Tuning a nanobody against a blue copper domain

The starting design is a 118-residue nanobody that sits against the loops of a blue (type 1) copper domain-containing protein from Paenibacillus. All structures here are models, and the effects on binding are predicted from them rather than measured.

Target sequence: MDPAKFNGTTAASAPAEVKTYRIDIKEFSFGSEPLTVEAGSKVIFTNYDDMKHNAVAVDGSFASPLLAKGESYTVTLDKAGTIDYYCEPHKSFMTGQIIVK

Starting nanobody: QVQLQESGGGLVQPGGSLRLSCIASGRTSIVGFMGWFRQVPGKERTFVSGIHLSDDSTYYVNSVKGRFTISRDRAKNTVYLQMNSLKPEDTAVYYCAAETATAEDLYWGQGTQVTVSS

Residues are numbered sequentially along each chain, not by an antibody scheme. The nanobody's Phe33, in CDR1, joins framework residues Phe37 and Phe47 around target Phe93. Phe47 and CDR2's Tyr59 also meet target Phe28, while CDR3's Glu99 hydrogen-bonds to target Ser92. Elsewhere in the framework, Val61 rests on target Glu27 and Lys65 forms a salt bridge with target Asp50. Each mutant is built on and compared with the baseline, the best design so far.

1. Q: What happens on changing tyrosine 59 to methionine and leucine 106 to aspartate? Tyr59 lies against target Phe28 and Met51, while Leu106, in CDR3, grazes target Ser92 and Phe93. A: Predicted binding is reduced, and the baseline stays. The model gives no reliable pose, but losing a ring and placing a charge near Phe93 are both plausible costs.

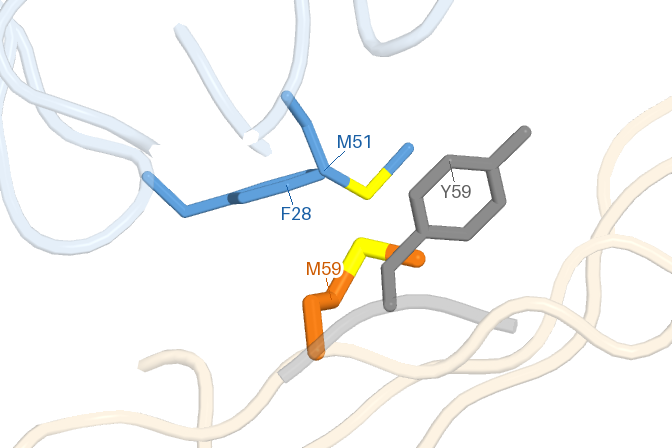
Tyrosine 59 to methionine, with the old side chain gray, the new one orange, and target Phe28 and Met51 blue. Dashes in these pictures mark polar contacts in a single prediction; only those that persist from model to model count as bonds in the text.

2. Q: What about leucine 106 to isoleucine alone, at that light contact with target Ser92 and Phe93? A: This is expected to enhance affinity and becomes the baseline. Ile106 packs against both residues, probably because branching closer to the backbone puts its hydrophobic bulk where they can reach it.

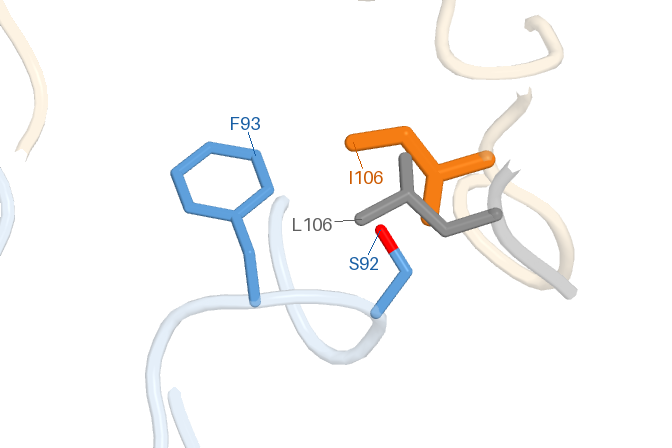
Leucine 106 to isoleucine, beside target Ser92 and Phe93.

3. Q: How does alanine 103 to proline fare, where CDR3 rests on target Pro89? A: It is expected to hurt, so alanine stays. No dependable pose emerges. Proline restricts the backbone and lacks an amide hydrogen, and either could disturb this loop.

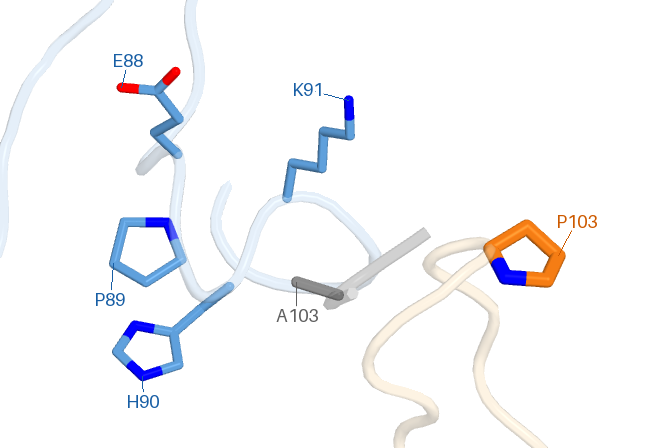
Alanine 103 to proline, overlaid on the earlier pose near target Pro89 and His90.

4. Q: What comes of phenylalanine 33 to valine with aspartate 105 to tyrosine? Phe33 presses on target Phe93, and Asp105, in CDR3, brushes target Ser92. A: Predicted binding falls sharply, and the pair is dropped. The mutant cannot be placed with confidence. Valine may be too short to replace the ring, though the bulky tyrosine could also be responsible.

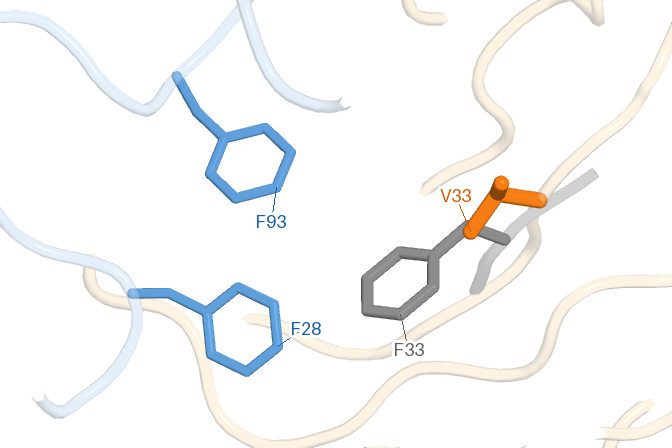
Phenylalanine 33 to valine, with target Phe28 and Phe93.

5. Q: What about histidine 52 to tyrosine, with isoleucine 106 back to leucine? His52, in CDR2, contacts target Met51, and Ile106 contacts target Ser92 and Phe93. A: Predicted binding is essentially unchanged, so the baseline holds. Tyr52 keeps the Met51 contact and hydrogen-bonds to target His90, while Leu106 no longer packs against Phe93. A gain and a loss may be cancelling.

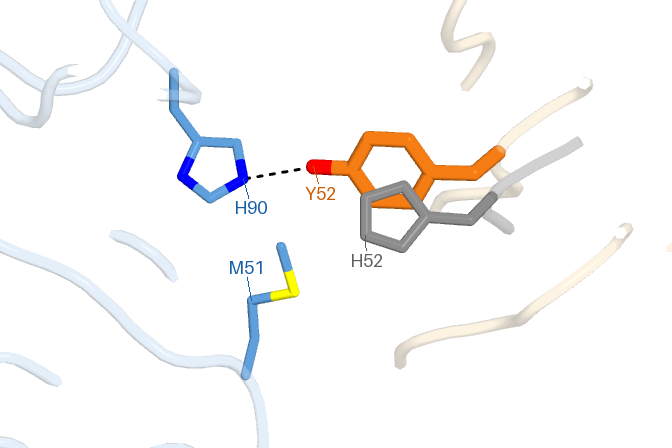
Histidine 52 to tyrosine, near target Met51 and His90.

6. Q: What does glutamate 99 to histidine do? Glu99 lies along target His90, Ser92 and Phe93, and hydrogen-bonds to the serine. A: The mutation is expected to reduce affinity and is set aside. Its pose is uncertain, but a rigid ring may serve the serine less well than a flexible chain ending in a carboxylate.

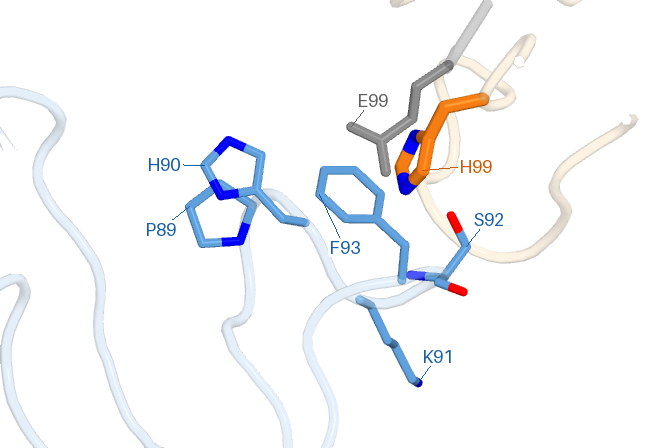
Glutamate 99 to histidine, beside the target loop from Pro89 to Phe93.

7. Q: What follows from histidine 52 to aspartate plus threonine 102 to asparagine? His52 leans on target Met51, whereas Thr102, in CDR3, has no consistent contact. A: Predicted binding is greatly improved, and both mutations enter the baseline. Neither new residue steadily touches the target, although the nanobody's Phe33 now reaches target Phe28. The contacts do not readily explain so large a gain, and neither mutation can be credited alone.

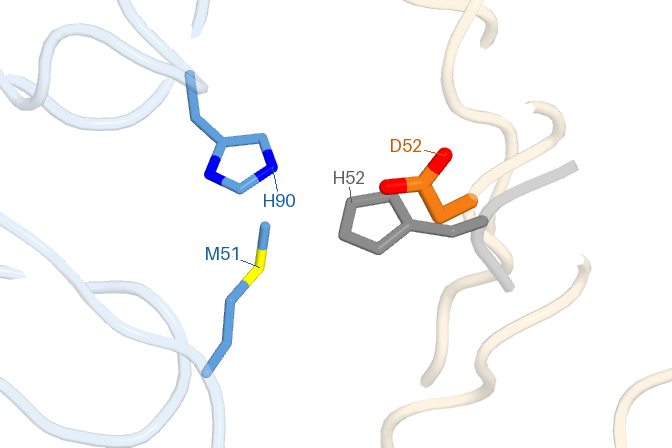
Histidine 52 to aspartate, with target Met51 and His90.

8. Q: How about alanine 103 to valine and aspartate 105 to glutamate? Ala103 now nestles against target Pro89 and His90 and shares a backbone-to-backbone hydrogen bond with target Ser92, which Asp105 skims. A: The pair is expected to hurt considerably and is discarded. Val103 meets target Pro89 and Lys91 but loses the hydrogen bond, while Glu105 still only skims Ser92. The branched valine may hold the two backbones apart.

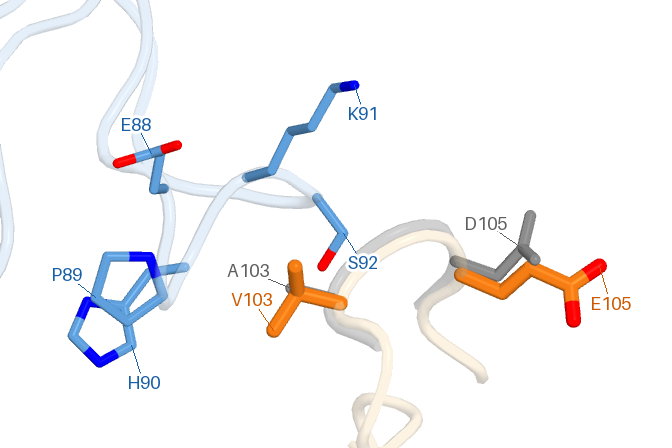
Alanine 103 to valine and aspartate 105 to glutamate, along target Glu88 to Ser92.

9. Q: And alanine 103 to tyrosine with glutamate 104 to leucine? Ala103 sits against target Pro89 and His90, and its neighbour Glu104 forms a salt bridge with target Lys91. A: Expected affinity drops steeply, so neither is kept. Tyr103 retains only Pro89, the salt bridge disappears, and the nanobody's Glu99 loses its packing and backbone hydrogen bond with target Ser92. Added bulk and lost charge could both loosen CDR3.

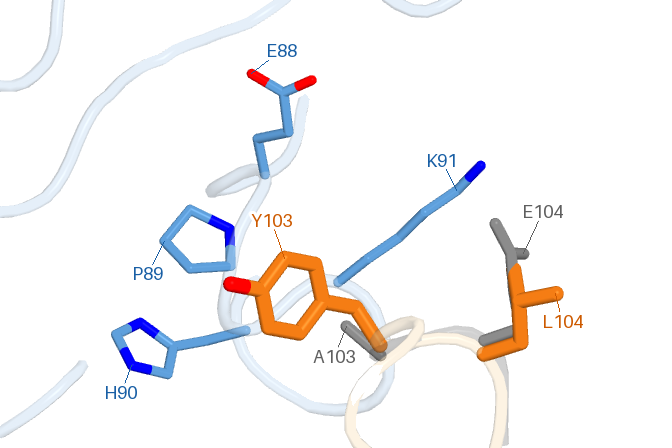
Alanine 103 to tyrosine and glutamate 104 to leucine, along target Glu88 to Lys91.

10. Q: What is the effect of tyrosine 59 to arginine with glutamate 104 to isoleucine? Tyr59 covers target Phe28 and Met51, and Glu104 pairs with target Lys91. A: Predicted binding is much reduced, leaving the baseline in place. There is no trustworthy pose to inspect. Isoleucine cannot form the salt bridge, and arginine may be a poor match for the hydrophobic patch.

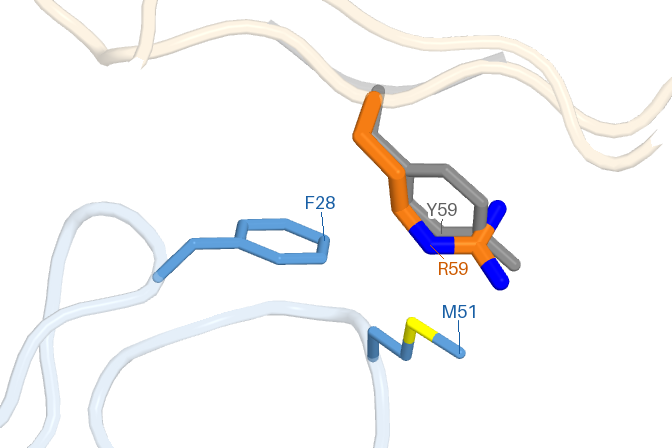
Tyrosine 59 to arginine, overlaid on the earlier pose by target Phe28 and Met51.

11. Q: What about glutamate 99 to tyrosine? Glu99 touches target His90 and Phe93 and hydrogen-bonds to both the side chain and backbone of target Ser92. A: A large loss of affinity is expected, and the mutant is rejected. The model settles on no clear pose. As with histidine, a neutral ring seems a poor substitute for the acid.

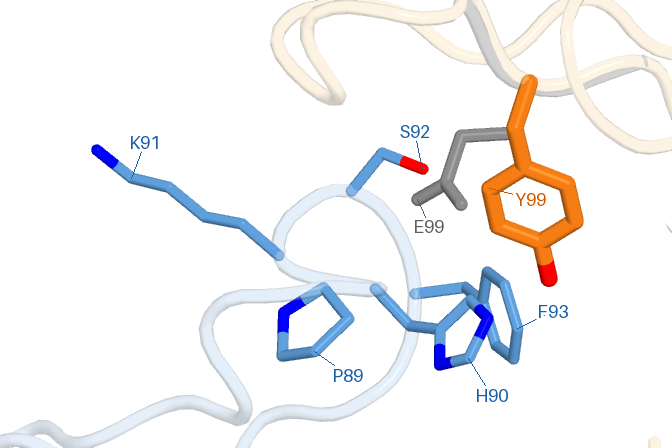
Glutamate 99 to tyrosine, overlaid on the earlier pose along target Pro89 to Phe93.

12. Q: What happens with tyrosine 59 to valine and glutamate 99 to aspartate? Tyr59 rests on target Phe28 and Met51, and Glu99 on target His90, Ser92 and Phe93. A: Together they are expected to help, and both are carried forward. Val59 keeps its predecessor's partners and adds target Glu27 and Asp49, while Asp99 still bonds to Ser92 and touches Phe93. The nanobody's Ser57 gains target Met51, and its Asn62 hydrogen-bonds to Glu27. In exchange, its Val61 contact, Lys65 salt bridge and Ala103 backbone-to-backbone bond are lost. The shorter side chains may let CDR2 settle closer.

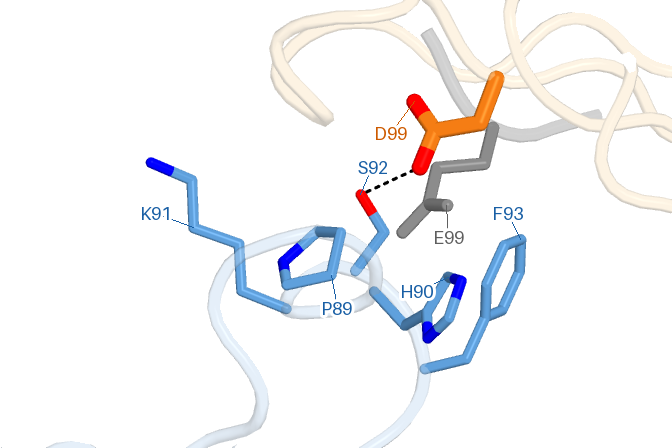
Glutamate 99 to aspartate, beside target Pro89 to Phe93.

13. Q: How do isoleucine 51 to phenylalanine and aspartate 52 to tyrosine fare? Both CDR2 residues graze target Met51, and Asp52 also brushes target His90. A: Predicted binding is reduced, so the baseline stands. Tyr52 packs against Met51 and bonds to His90, but Phe51 finds no steady partner and the pose shifts. The nanobody's Val61 and Lys65 contacts return, while Phe33 loses target Phe28 and Met51 and Ser57 loses Met51. That lost packing may outweigh the gains.

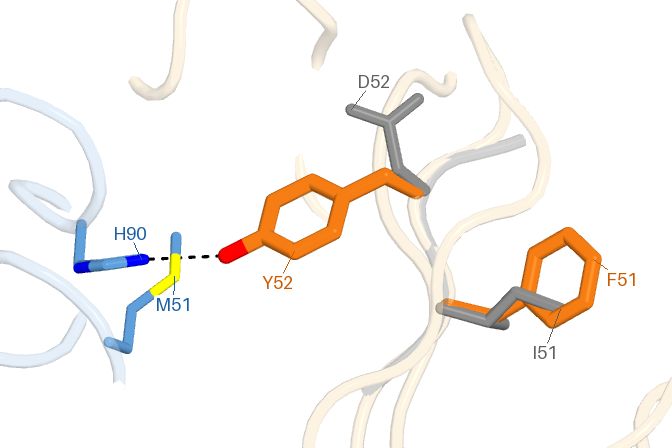
Isoleucine 51 to phenylalanine and aspartate 52 to tyrosine near target Met51 and His90, with the old binder overlaid on the new pose.

14. Q: What about aspartate 52 to isoleucine with threonine 58 to histidine? Asp52 lightly touches target Met51 and His90, and Thr58, also in CDR2, skims target Asp50 and Met51. A: This is expected to reduce affinity greatly and is not kept. Without a reliable pose the cause is unclear, though crowding near Met51 is possible.

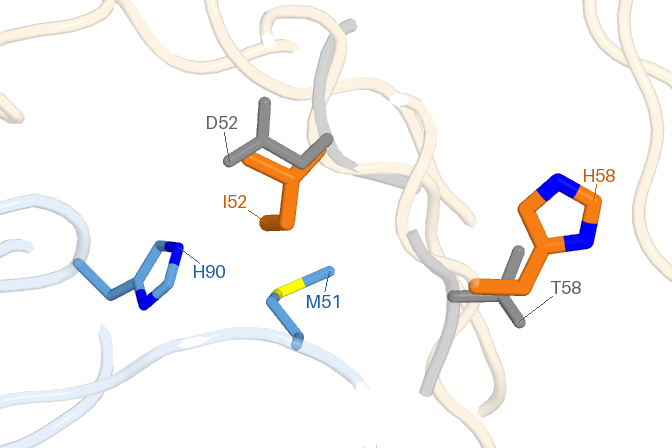
Aspartate 52 to isoleucine and threonine 58 to histidine, overlaid on the earlier pose by target Met51 and His90.

15. Q: What comes of glycine 50 to alanine and aspartate 52 to asparagine? Both CDR2 positions just reach target Met51, and Asp52 also reaches target His90. A: Predicted binding is far weaker, and both are dropped. No convincing pose is found. The added methyl may lack room, or the charge at 52 may matter, but this mutant cannot separate the two.

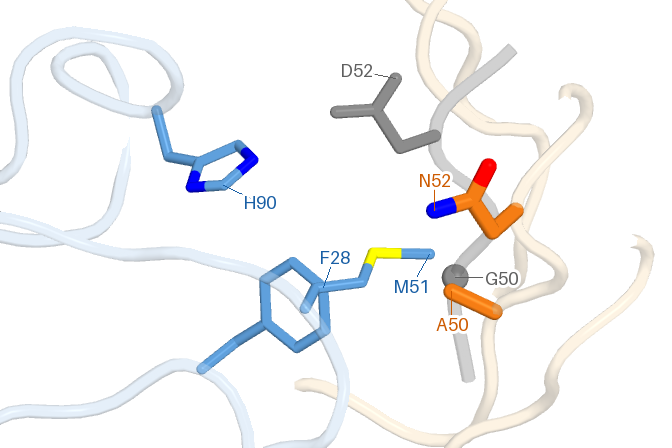
Glycine 50 to alanine and aspartate 52 to asparagine, with target Phe28, Met51 and His90.

16. Q: What do phenylalanine 33 to asparagine and isoleucine 106 to tyrosine do? Phe33 spans target Phe28, Met51 and Phe93, while Ile106 meets target Ser92 and Phe93. A: They are expected to hurt badly, and the baseline remains. The pose is unresolved, but asparagine probably gives up hydrophobic packing, and tyrosine may be too large for the space at 106.

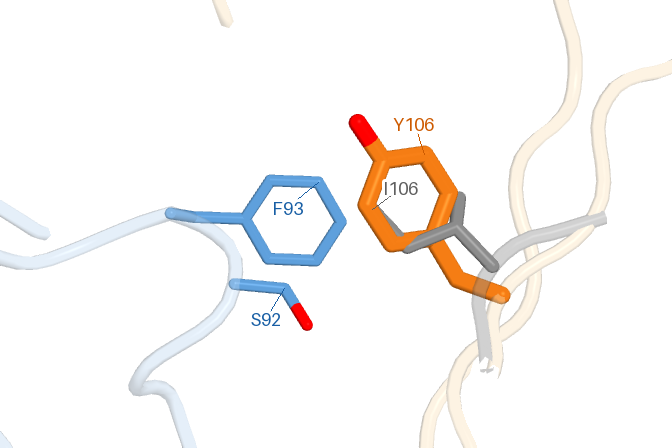
Isoleucine 106 to tyrosine, overlaid on the earlier pose beside target Ser92 and Phe93.

The best design is mutant 12, which carries histidine 52 to aspartate, tyrosine 59 to valine, glutamate 99 to aspartate, threonine 102 to asparagine and leucine 106 to isoleucine. Its predicted binding is far better than the starting design's, and its interface is modelled with moderate confidence.

Final nanobody: QVQLQESGGGLVQPGGSLRLSCIASGRTSIVGFMGWFRQVPGKERTFVSGIDLSDDSTVYVNSVKGRFTISRDRAKNTVYLQMNSLKPEDTAVYYCAADTANAEDIYWGQGTQVTVSS

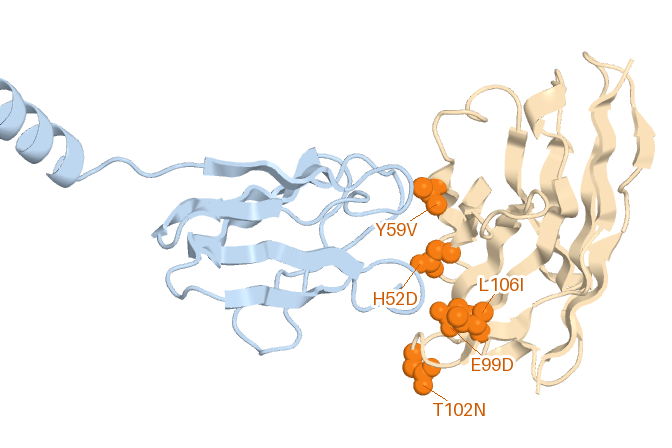
The final complex, with the target pale blue, the nanobody pale orange and the mutated side chains as orange spheres.

So what does this target want? The predictions favor hydrophobic cover for its Phe28, Met51 and Phe93. The nanobody supplies that with aromatic rings at Phe33, Phe37, Phe47 and Trp108, and compact branched side chains at Val59 and Ile106. Of the retained mutations, only Ile106 shows its benefit in isolation.

Around that core, the predictions favor an acid at binder position 99 to bond with target Ser92, a small alanine at 103 against target Pro89, and probably glutamate at 104 near target Lys91. The nanobody's Asn62 provides hydrogen bonds to target Glu27. Its Asp52 and Asn102 are favored as a pair despite little direct contact.

The clearest things to avoid are rings at 99 and proline at 103. Paired mutations also argue, less directly, against enlarging 103, removing the ring at 33, making 104 hydrophobic, or replacing Asp52 while adding bulk nearby in CDR2.